# Fitting a nanobody to an AraC-type sugar-binding domain

How can a binder cover exposed leucines and prolines while satisfying the charged side chains and backbone groups around them? That is the problem posed by this site on the AraC-type arabinose-binding/dimerisation domain-containing protein from Acidobacteriota. All structures and binding changes described here are computational predictions, not observations.

Target sequence: MRSAAQSPFKVTHGAWGGLRPTELGERIQLRHLRGGASQACWLTMGAGSKVSTPGVAAECIVTVIEGRLTCLVLGNELQLLPTHHALIPPHVPFLLRAAGRTSATVLLHCSSTLPEWPELQAE

Starting nanobody: QVQLQESGGGLVQAGGSLRLSCKASGIIFSILSVTWYRQAPGKERELVALITSGGRTKTVDSVKGRFTISRDNVQNTVYLEMNNLKPEDTAVYYCNALDRRRFRQYWGQGTQVTVSS

Co-folded model of the target and the binder:
């Protein structure tokens, strides 16, 4: 029974809202989608809320889905609007804030097999 | 007023050593992530080493084994110990502090390191 049976490649799909949220403080929810070679986090941030990370062990792509996001990273202060992105090098600390008076929805991607992703902390 | 002050730069012969300091004032030091950068004339600023508030460190491959970053939370200072210096290490070295509570970044003024052959 140890012989590897060849399975066809399987597509998994769904809505982000169907994934179980993890609360990161009172106004921040995190939904995590993990594949074999990549990971993504769907981050819902209430207005004015802040998230920090000491860095991710792989390149991280930050994409704004909704709202306005301020990102502090590597001496930059980025103002990101829906469809805007930031590509952040591995192991670089960065901070995110839902800017203005509205919530923000952010998609974080990384190509990683690491078990711990992301190390986000509410502030 | 928040300030970062670099010190310890100077002229040194190849193979020599320097220790840079980045002292922070007016800020809660223990929560800072601190990064050393350098910029040589005509080149883009490049990351050298970082230390998180929790003490995790990273150095870039070009200086691995030669440079060590550390922090002293009593003295509110981050150090960059640079050994076996090479002429290609010549640059202005800057520290950057990332304050997650205030949602701010701070830069020092830089300190010149010059390595003669």
């Amino acid at each position: 029974m140890r012989s590897a049976a060849q399975s066809p490649f399987k597509v998994t799909h769904g809505a982000w809202g169907g994934l179980r949220p993890t609360e990161l403080g009172e106004r921040i929810q995190l939904r995590h989608l993990r594949g074999g070679a990549s990971q993504a986090c769907w981050l819902t941030m209430g207005a004015g809320s802040k998230v920090s990370t000491p860095g991710v062990a792989a390149e991280c792509i930050v994409t704004v889905i909704e709202g306005r996001l301020t990102c502090l990273v590597l001496g930059n202060e980025l103002q990101l609007l829906p469809t805007h992105h930031a590509l952040i090098p591995p192991h670089v600390p960065f901070l995110l804030r839902a800017a203005g008076r509205t919530s923000a929805t952010v998609l974080l991607h990384c190509s990683s097999t690491l078990p711990e992703w992301p190390e986000l902390q509410a502030e | 007023q928040v300030q970062l002050q670099e010190s310890g730069g100077g002229l040194v012969q190849a193979g020599g050593s320097l220790r840079l300091s980045c002292k922070a004032s007016g800020i809660i030091f223990s929560i800072l992530s601190v990064t050393w950068y350098r910029q040589a004339p005509g080149k883009e600023r490049e990351l050298v080493a970082l230390i998180t508030s929790g003490g995790r460190t990273k150095t870039v491959d070009s200086v691995k084994g030669r440079f060590t970053i550390s922090r002293d939370n009593v003295q509110n200072t981050v150090y960059l110990e640079m050994n076996n210096l090479k002429p290609e290490d010549t640059a202005v070295y800057y520290c950057n502090a990332l304050d997650r509570r205030r949602f701010r970044q701070y830069w020092g003024q830089g300190t010149q390191v010059t390595v003669s052959s």

Residues are numbered sequentially along each chain, without an antibody numbering scheme. Each trial makes one edit to the running best, which is initially the starting nanobody.

## CDR3 against the target's strands

With F103->A, the predicted interface is far worse than that of the running best. The binder's F103 lies against target K50, T70, L72, L95, L96 and R97, whereas the alanine variant has no reliable pose. A methyl group presumably cannot cover this patch of leucines and the carbon-rich stems of polar residues.

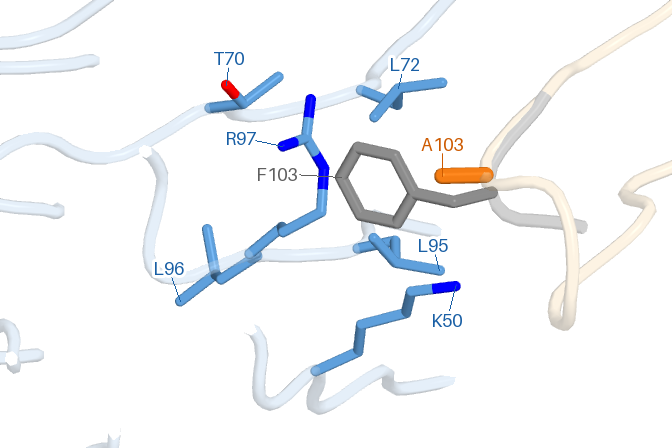
F103->A beside target K50, T70, L72, L95, L96 and R97, with the old side chain gray, the new one orange and target residues blue. In every panel, a dashed line is a polar contact in that particular model; the text follows the consensus of the predictions, so the two can differ.

## Positions in CDR2 and CDR1

The binder bearing K58->H is predicted to stick to the target better than the running best. Both side chains at this CDR2 position rest against target H91. A compact, mostly neutral ring may suit that neighbour better than a flexible, charged lysine. H58 is carried forward.

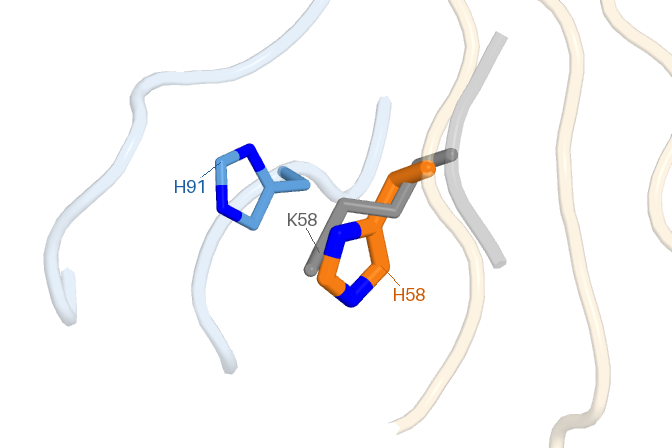
K58->H beside target H91.

T52->Y: predicted binding holds roughly steady. In CDR2, threonine touches target P54. Tyrosine keeps that contact, reaches P93 and hydrogen-bonds to the backbone of P54 and H91. Those bonds may only repay the cost of displacing water, and T52 stays.

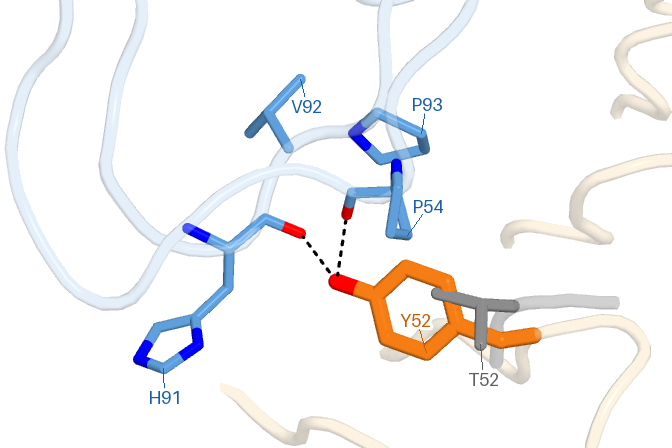
T52->Y beside target P54, H91, V92 and P93.

The R56->N variant's modelled affinity probably stays level with the running best. This CDR2 arginine hydrogen-bonds to the backbone of target P54 and H91, while the shorter asparagine makes no lasting contact. Binder T52 also leaves P54, and binder L47 gains target L74. The arginine's bonds seem dispensable or offset, but without a gain R56 remains.

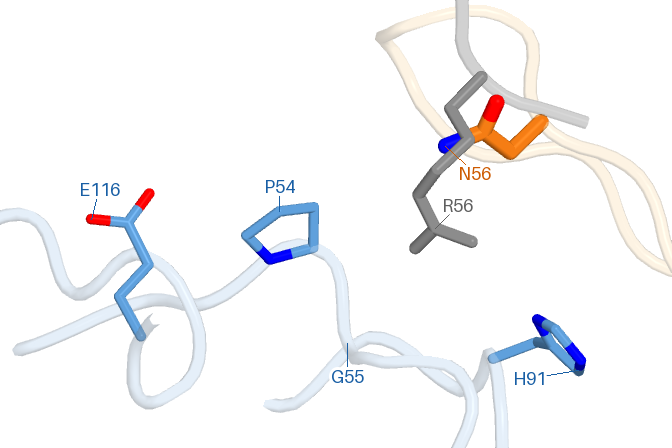
R56->N beside target P54, G55, H91 and E116.

Were the binder to take on V34->M, the predicted result would be improved binding. Neither side chain at this CDR1 position holds a target contact, although binder L47 now meets target L74. Methionine may adjust the nanobody's internal packing, but the contacts do not establish a cause. M34 joins H58 in the running best.

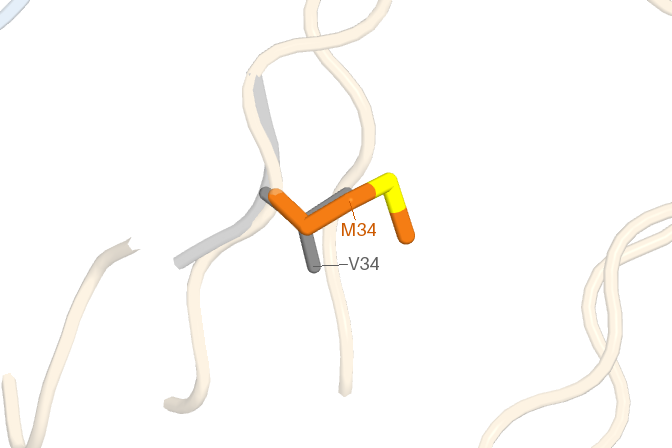
V34->M, with no target residue near enough to draw.

## Charged and polar contacts in CDR3 and CDR2

For R100->H, the computed interface is far worse than that of the running best. The CDR3 arginine lies along target S52, L95 and E123, forming a salt bridge with E123. Histidine retains only L95, and binder Q105 loses target L72. Histidine probably lacks both the reach and the dependable positive charge to pair with the glutamate, so R100 is kept.

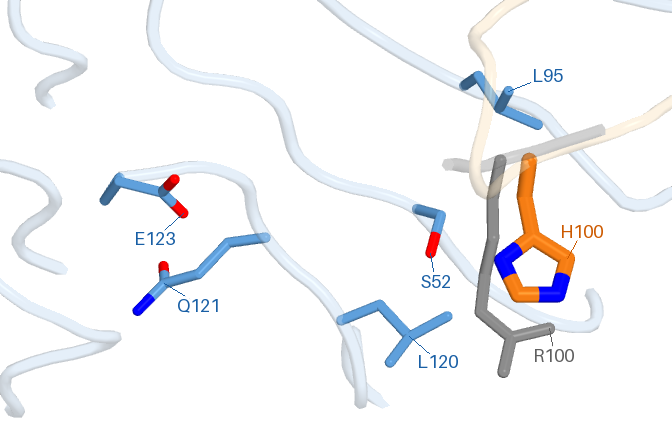
R100->H beside target S52, L95, L120, Q121 and E123.

The binder bearing H58->K is expected to stick about as well as the running best. The restored lysine touches target V92 in place of H91, and binder T52 gains target P93. H58 stays, but its earlier advantage does not reappear with M34 present, so that preference may be small or depend on context.

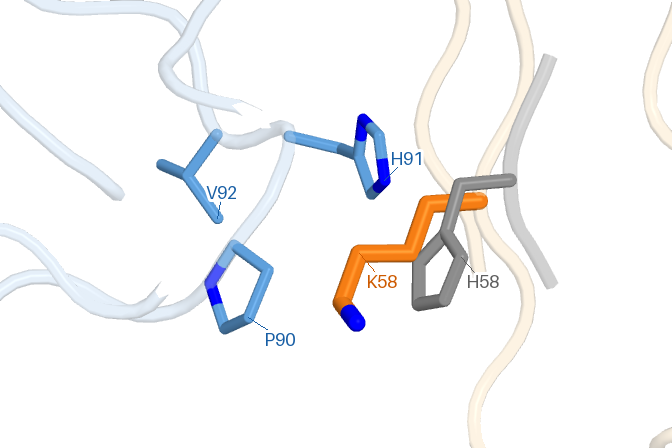
H58->K beside target P90, H91 and V92.

## The leucine and proline surface

F103->L: predicted binding deteriorates sharply. The ring's contacts, from target K50 to R97, give way to a complex that cannot be placed with confidence. Leucine is hydrophobic too, which suggests that this patch needs more than a nonpolar side chain.

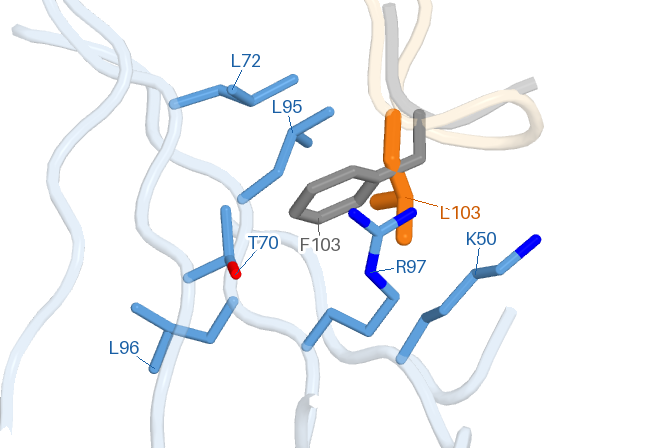
F103->L, laid onto the earlier design's pose, beside target K50, T70, L72, L95, L96 and R97.

The F103->I variant's predicted affinity sinks far below the running best. Again no dependable pose emerges. Isoleucine branches close to the backbone and probably cannot spread across target L72 and L95 as a flat ring does. F103 stays.

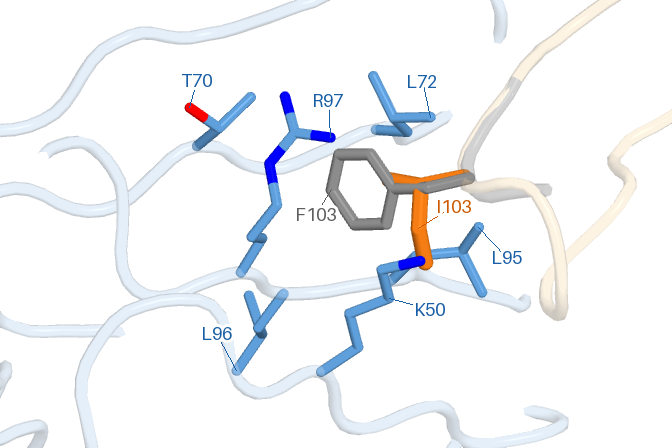
F103->I, laid onto the earlier design's pose, beside target K50, T70, L72, L95, L96 and R97.

Were the binder to adopt L50->Y, the model would predict a loss of binding. This CDR2 leucine sits on target V92 and P93. Tyrosine adds L74 and H91, and hydrogen-bonds to the backbone of P90, H91 and V92. Binder T52 gains target P93, while binder Q105 loses target L72. Despite its extra contacts, the larger ring may push the interface out of its preferred fit, and L50 is retained.

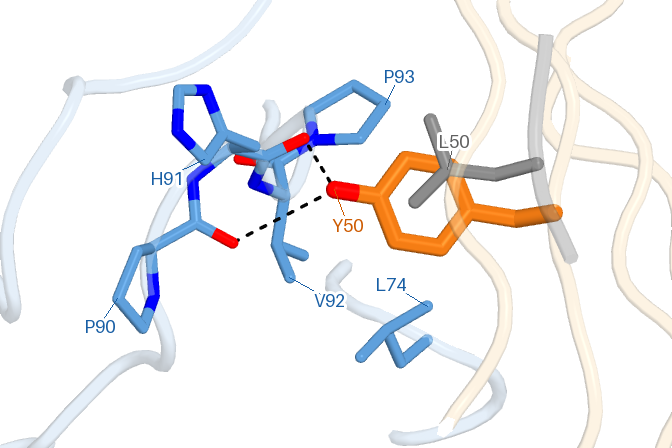
L50->Y beside target L74, P90, H91, V92 and P93.

With L98->F, the modelled interface is far worse than that of the running best. The CDR3 leucine nestles among target L72, P93 and L95, but the phenylalanine variant finds no convincing pose. The space may be too tight for a rigid ring.

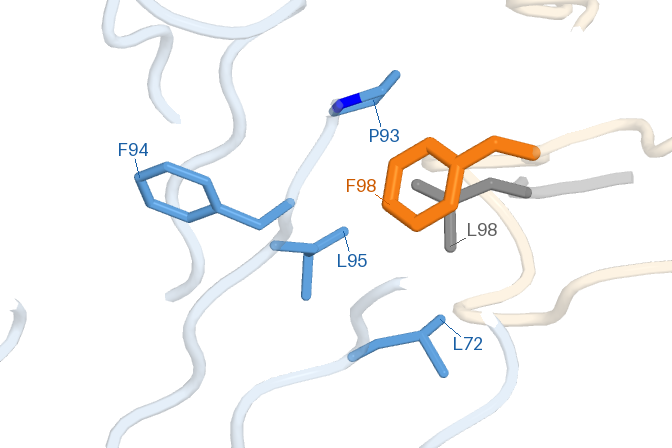
L98->F beside target L72, P93, F94 and L95.

The binder bearing L98->M is predicted to stick less well than the running best. Methionine reaches the same target residues as leucine, yet binder S33 loses target P93 and binder L50 loses target V92. Leucine's branched shape may seat the neighbouring residues better, and L98 stays.

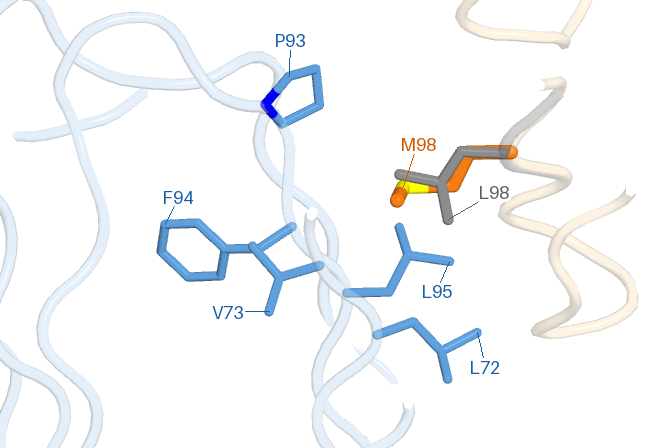
L98->M beside target L72, V73, P93, F94 and L95.

F103->W: computed binding falls steeply. No trustworthy pose replaces phenylalanine's fit over the target's strands. Aromatic character alone seems insufficient, perhaps because the double ring is too bulky here.

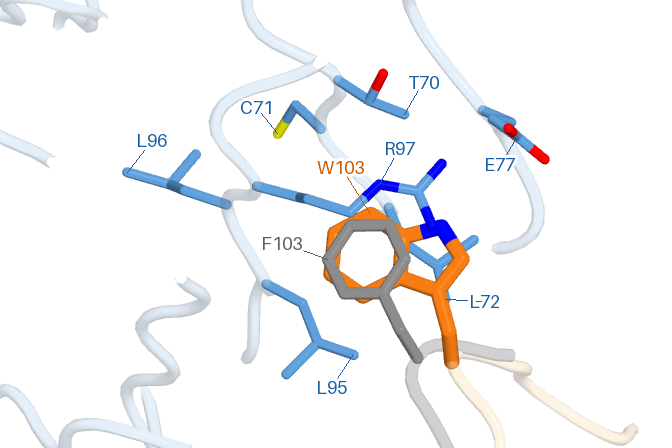
F103->W beside target T70, C71, L72, E77, L95, L96 and R97.

The F103->H variant's expected affinity drops far below the running best. Its placement is uncertain, so there are no new contacts to compare. Histidine is flat, but its smaller, polar ring is plausibly a poor cover for the target's leucines.

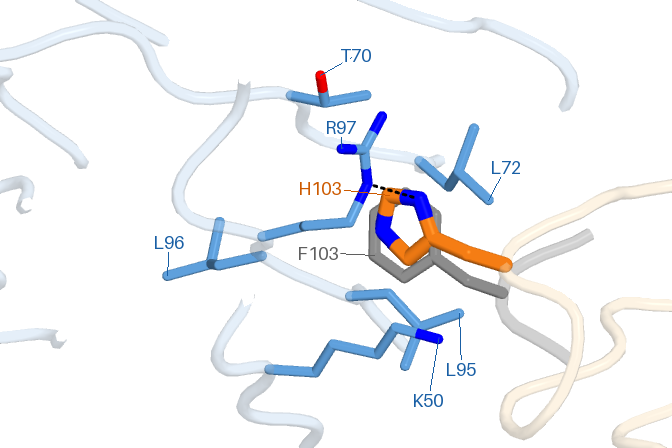
F103->H beside target K50, T70, L72, L95, L96 and R97.

Were the binder to carry F103->M, the predicted result would be a large loss of binding. Methionine is flexible and nonpolar, yet it too leaves the pose unresolved. Taken together, the substitutions suggest that this patch selects for size, flatness and hydrophobicity at once. F103 remains.

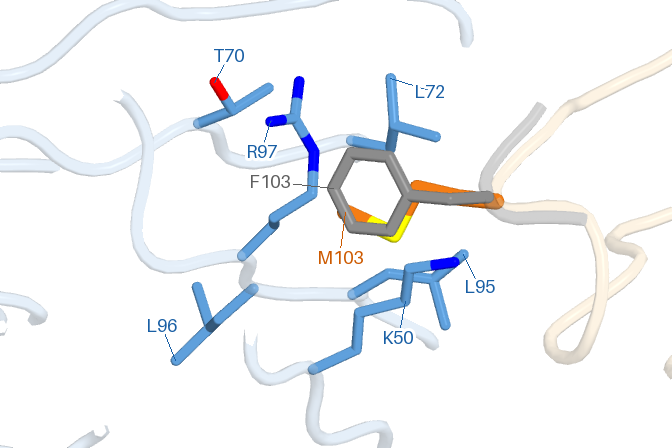
F103->M beside target K50, T70, L72, L95, L96 and R97.

## Side chains in CDR2 and beside the CDR3 contacts

With H58->L, the predicted interface is better than that of the running best. Leucine rests on target H91 just as histidine does, so the contacts alone do not explain the gain. A nonpolar side chain may lie against that ring at a lower cost in shed water than histidine or lysine. L58 is carried forward alongside M34.

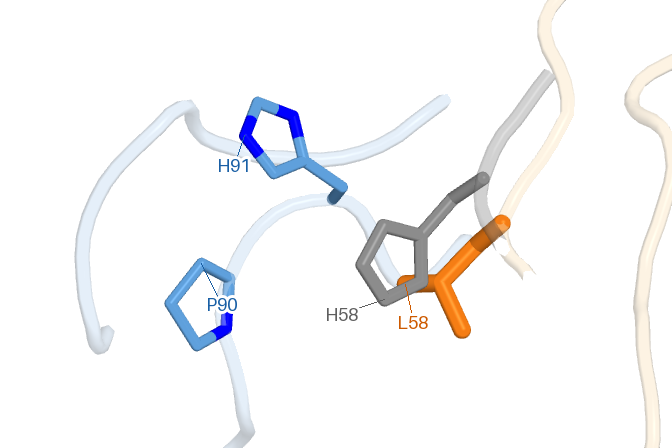
H58->L beside target P90 and H91.

The binder bearing D99->I is expected to stick far worse than the running best. This CDR3 aspartate only grazes target L95, yet the isoleucine variant yields no credible pose. Direct contact cannot account for that. Aspartate may instead help shape the loop that presents L98, R100 and F103, and it is kept.

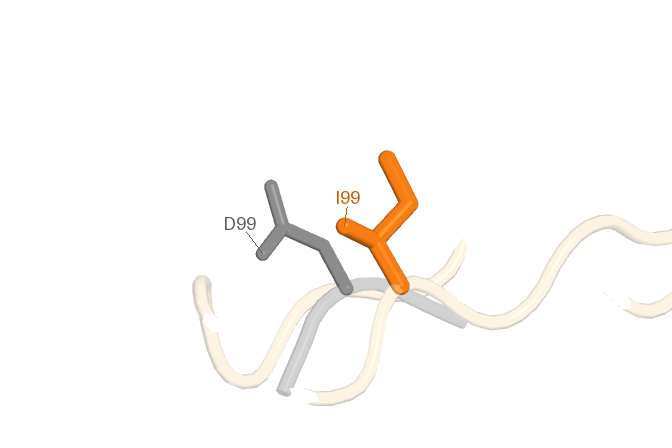
D99->I, with no target residue near enough to draw.

## What the target wants from a binder

The overall best design carries V34->M/K58->L. It has a confidently modelled interface and is predicted to bind far better than the starting nanobody.

Final sequence: QVQLQESGGGLVQAGGSLRLSCKASGIIFSILSMTWYRQAPGKERELVALITSGGRTLTVDSVKGRFTISRDNVQNTVYLEMNNLKPEDTAVYYCNALDRRRFRQYWGQGTQVTVSS

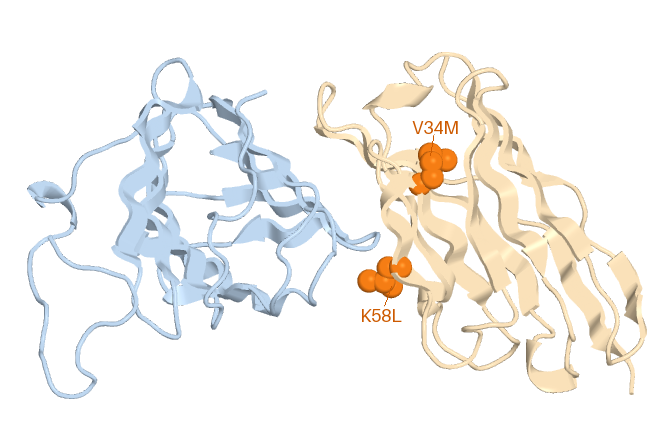
The whole final complex, with the target pale blue, the binder pale orange and side chains that differ from the start as orange spheres.

The predictions favor a closely fitted CDR3 as the core of the interface. Binder position 103 needs phenylalanine across the target patch around L72 and L95, position 98 prefers leucine among target L72, P93 and L95, and position 100 favors a long, positive arginine reaching target E123. Binder D99 is worth preserving despite its marginal contact. Binder R101 and Q105 add hydrogen bonds, and framework Y37, L47 and W107 cover target L74 and G75, though none of these is tested by an edit.

Around that core, the predictions favor nonpolar side chains of moderate size: leucine at binder position 58 against target H91, leucine at 50 against target P93, and methionine at 34, away from direct contact. Binder positions 52 and 56 tolerate the substitutions tried. The models argue against putting large rings at 50 or 98, replacing F103 with a near likeness, or giving up the salt bridge, and they warn against assuming that more hydrogen bonds mean tighter binding.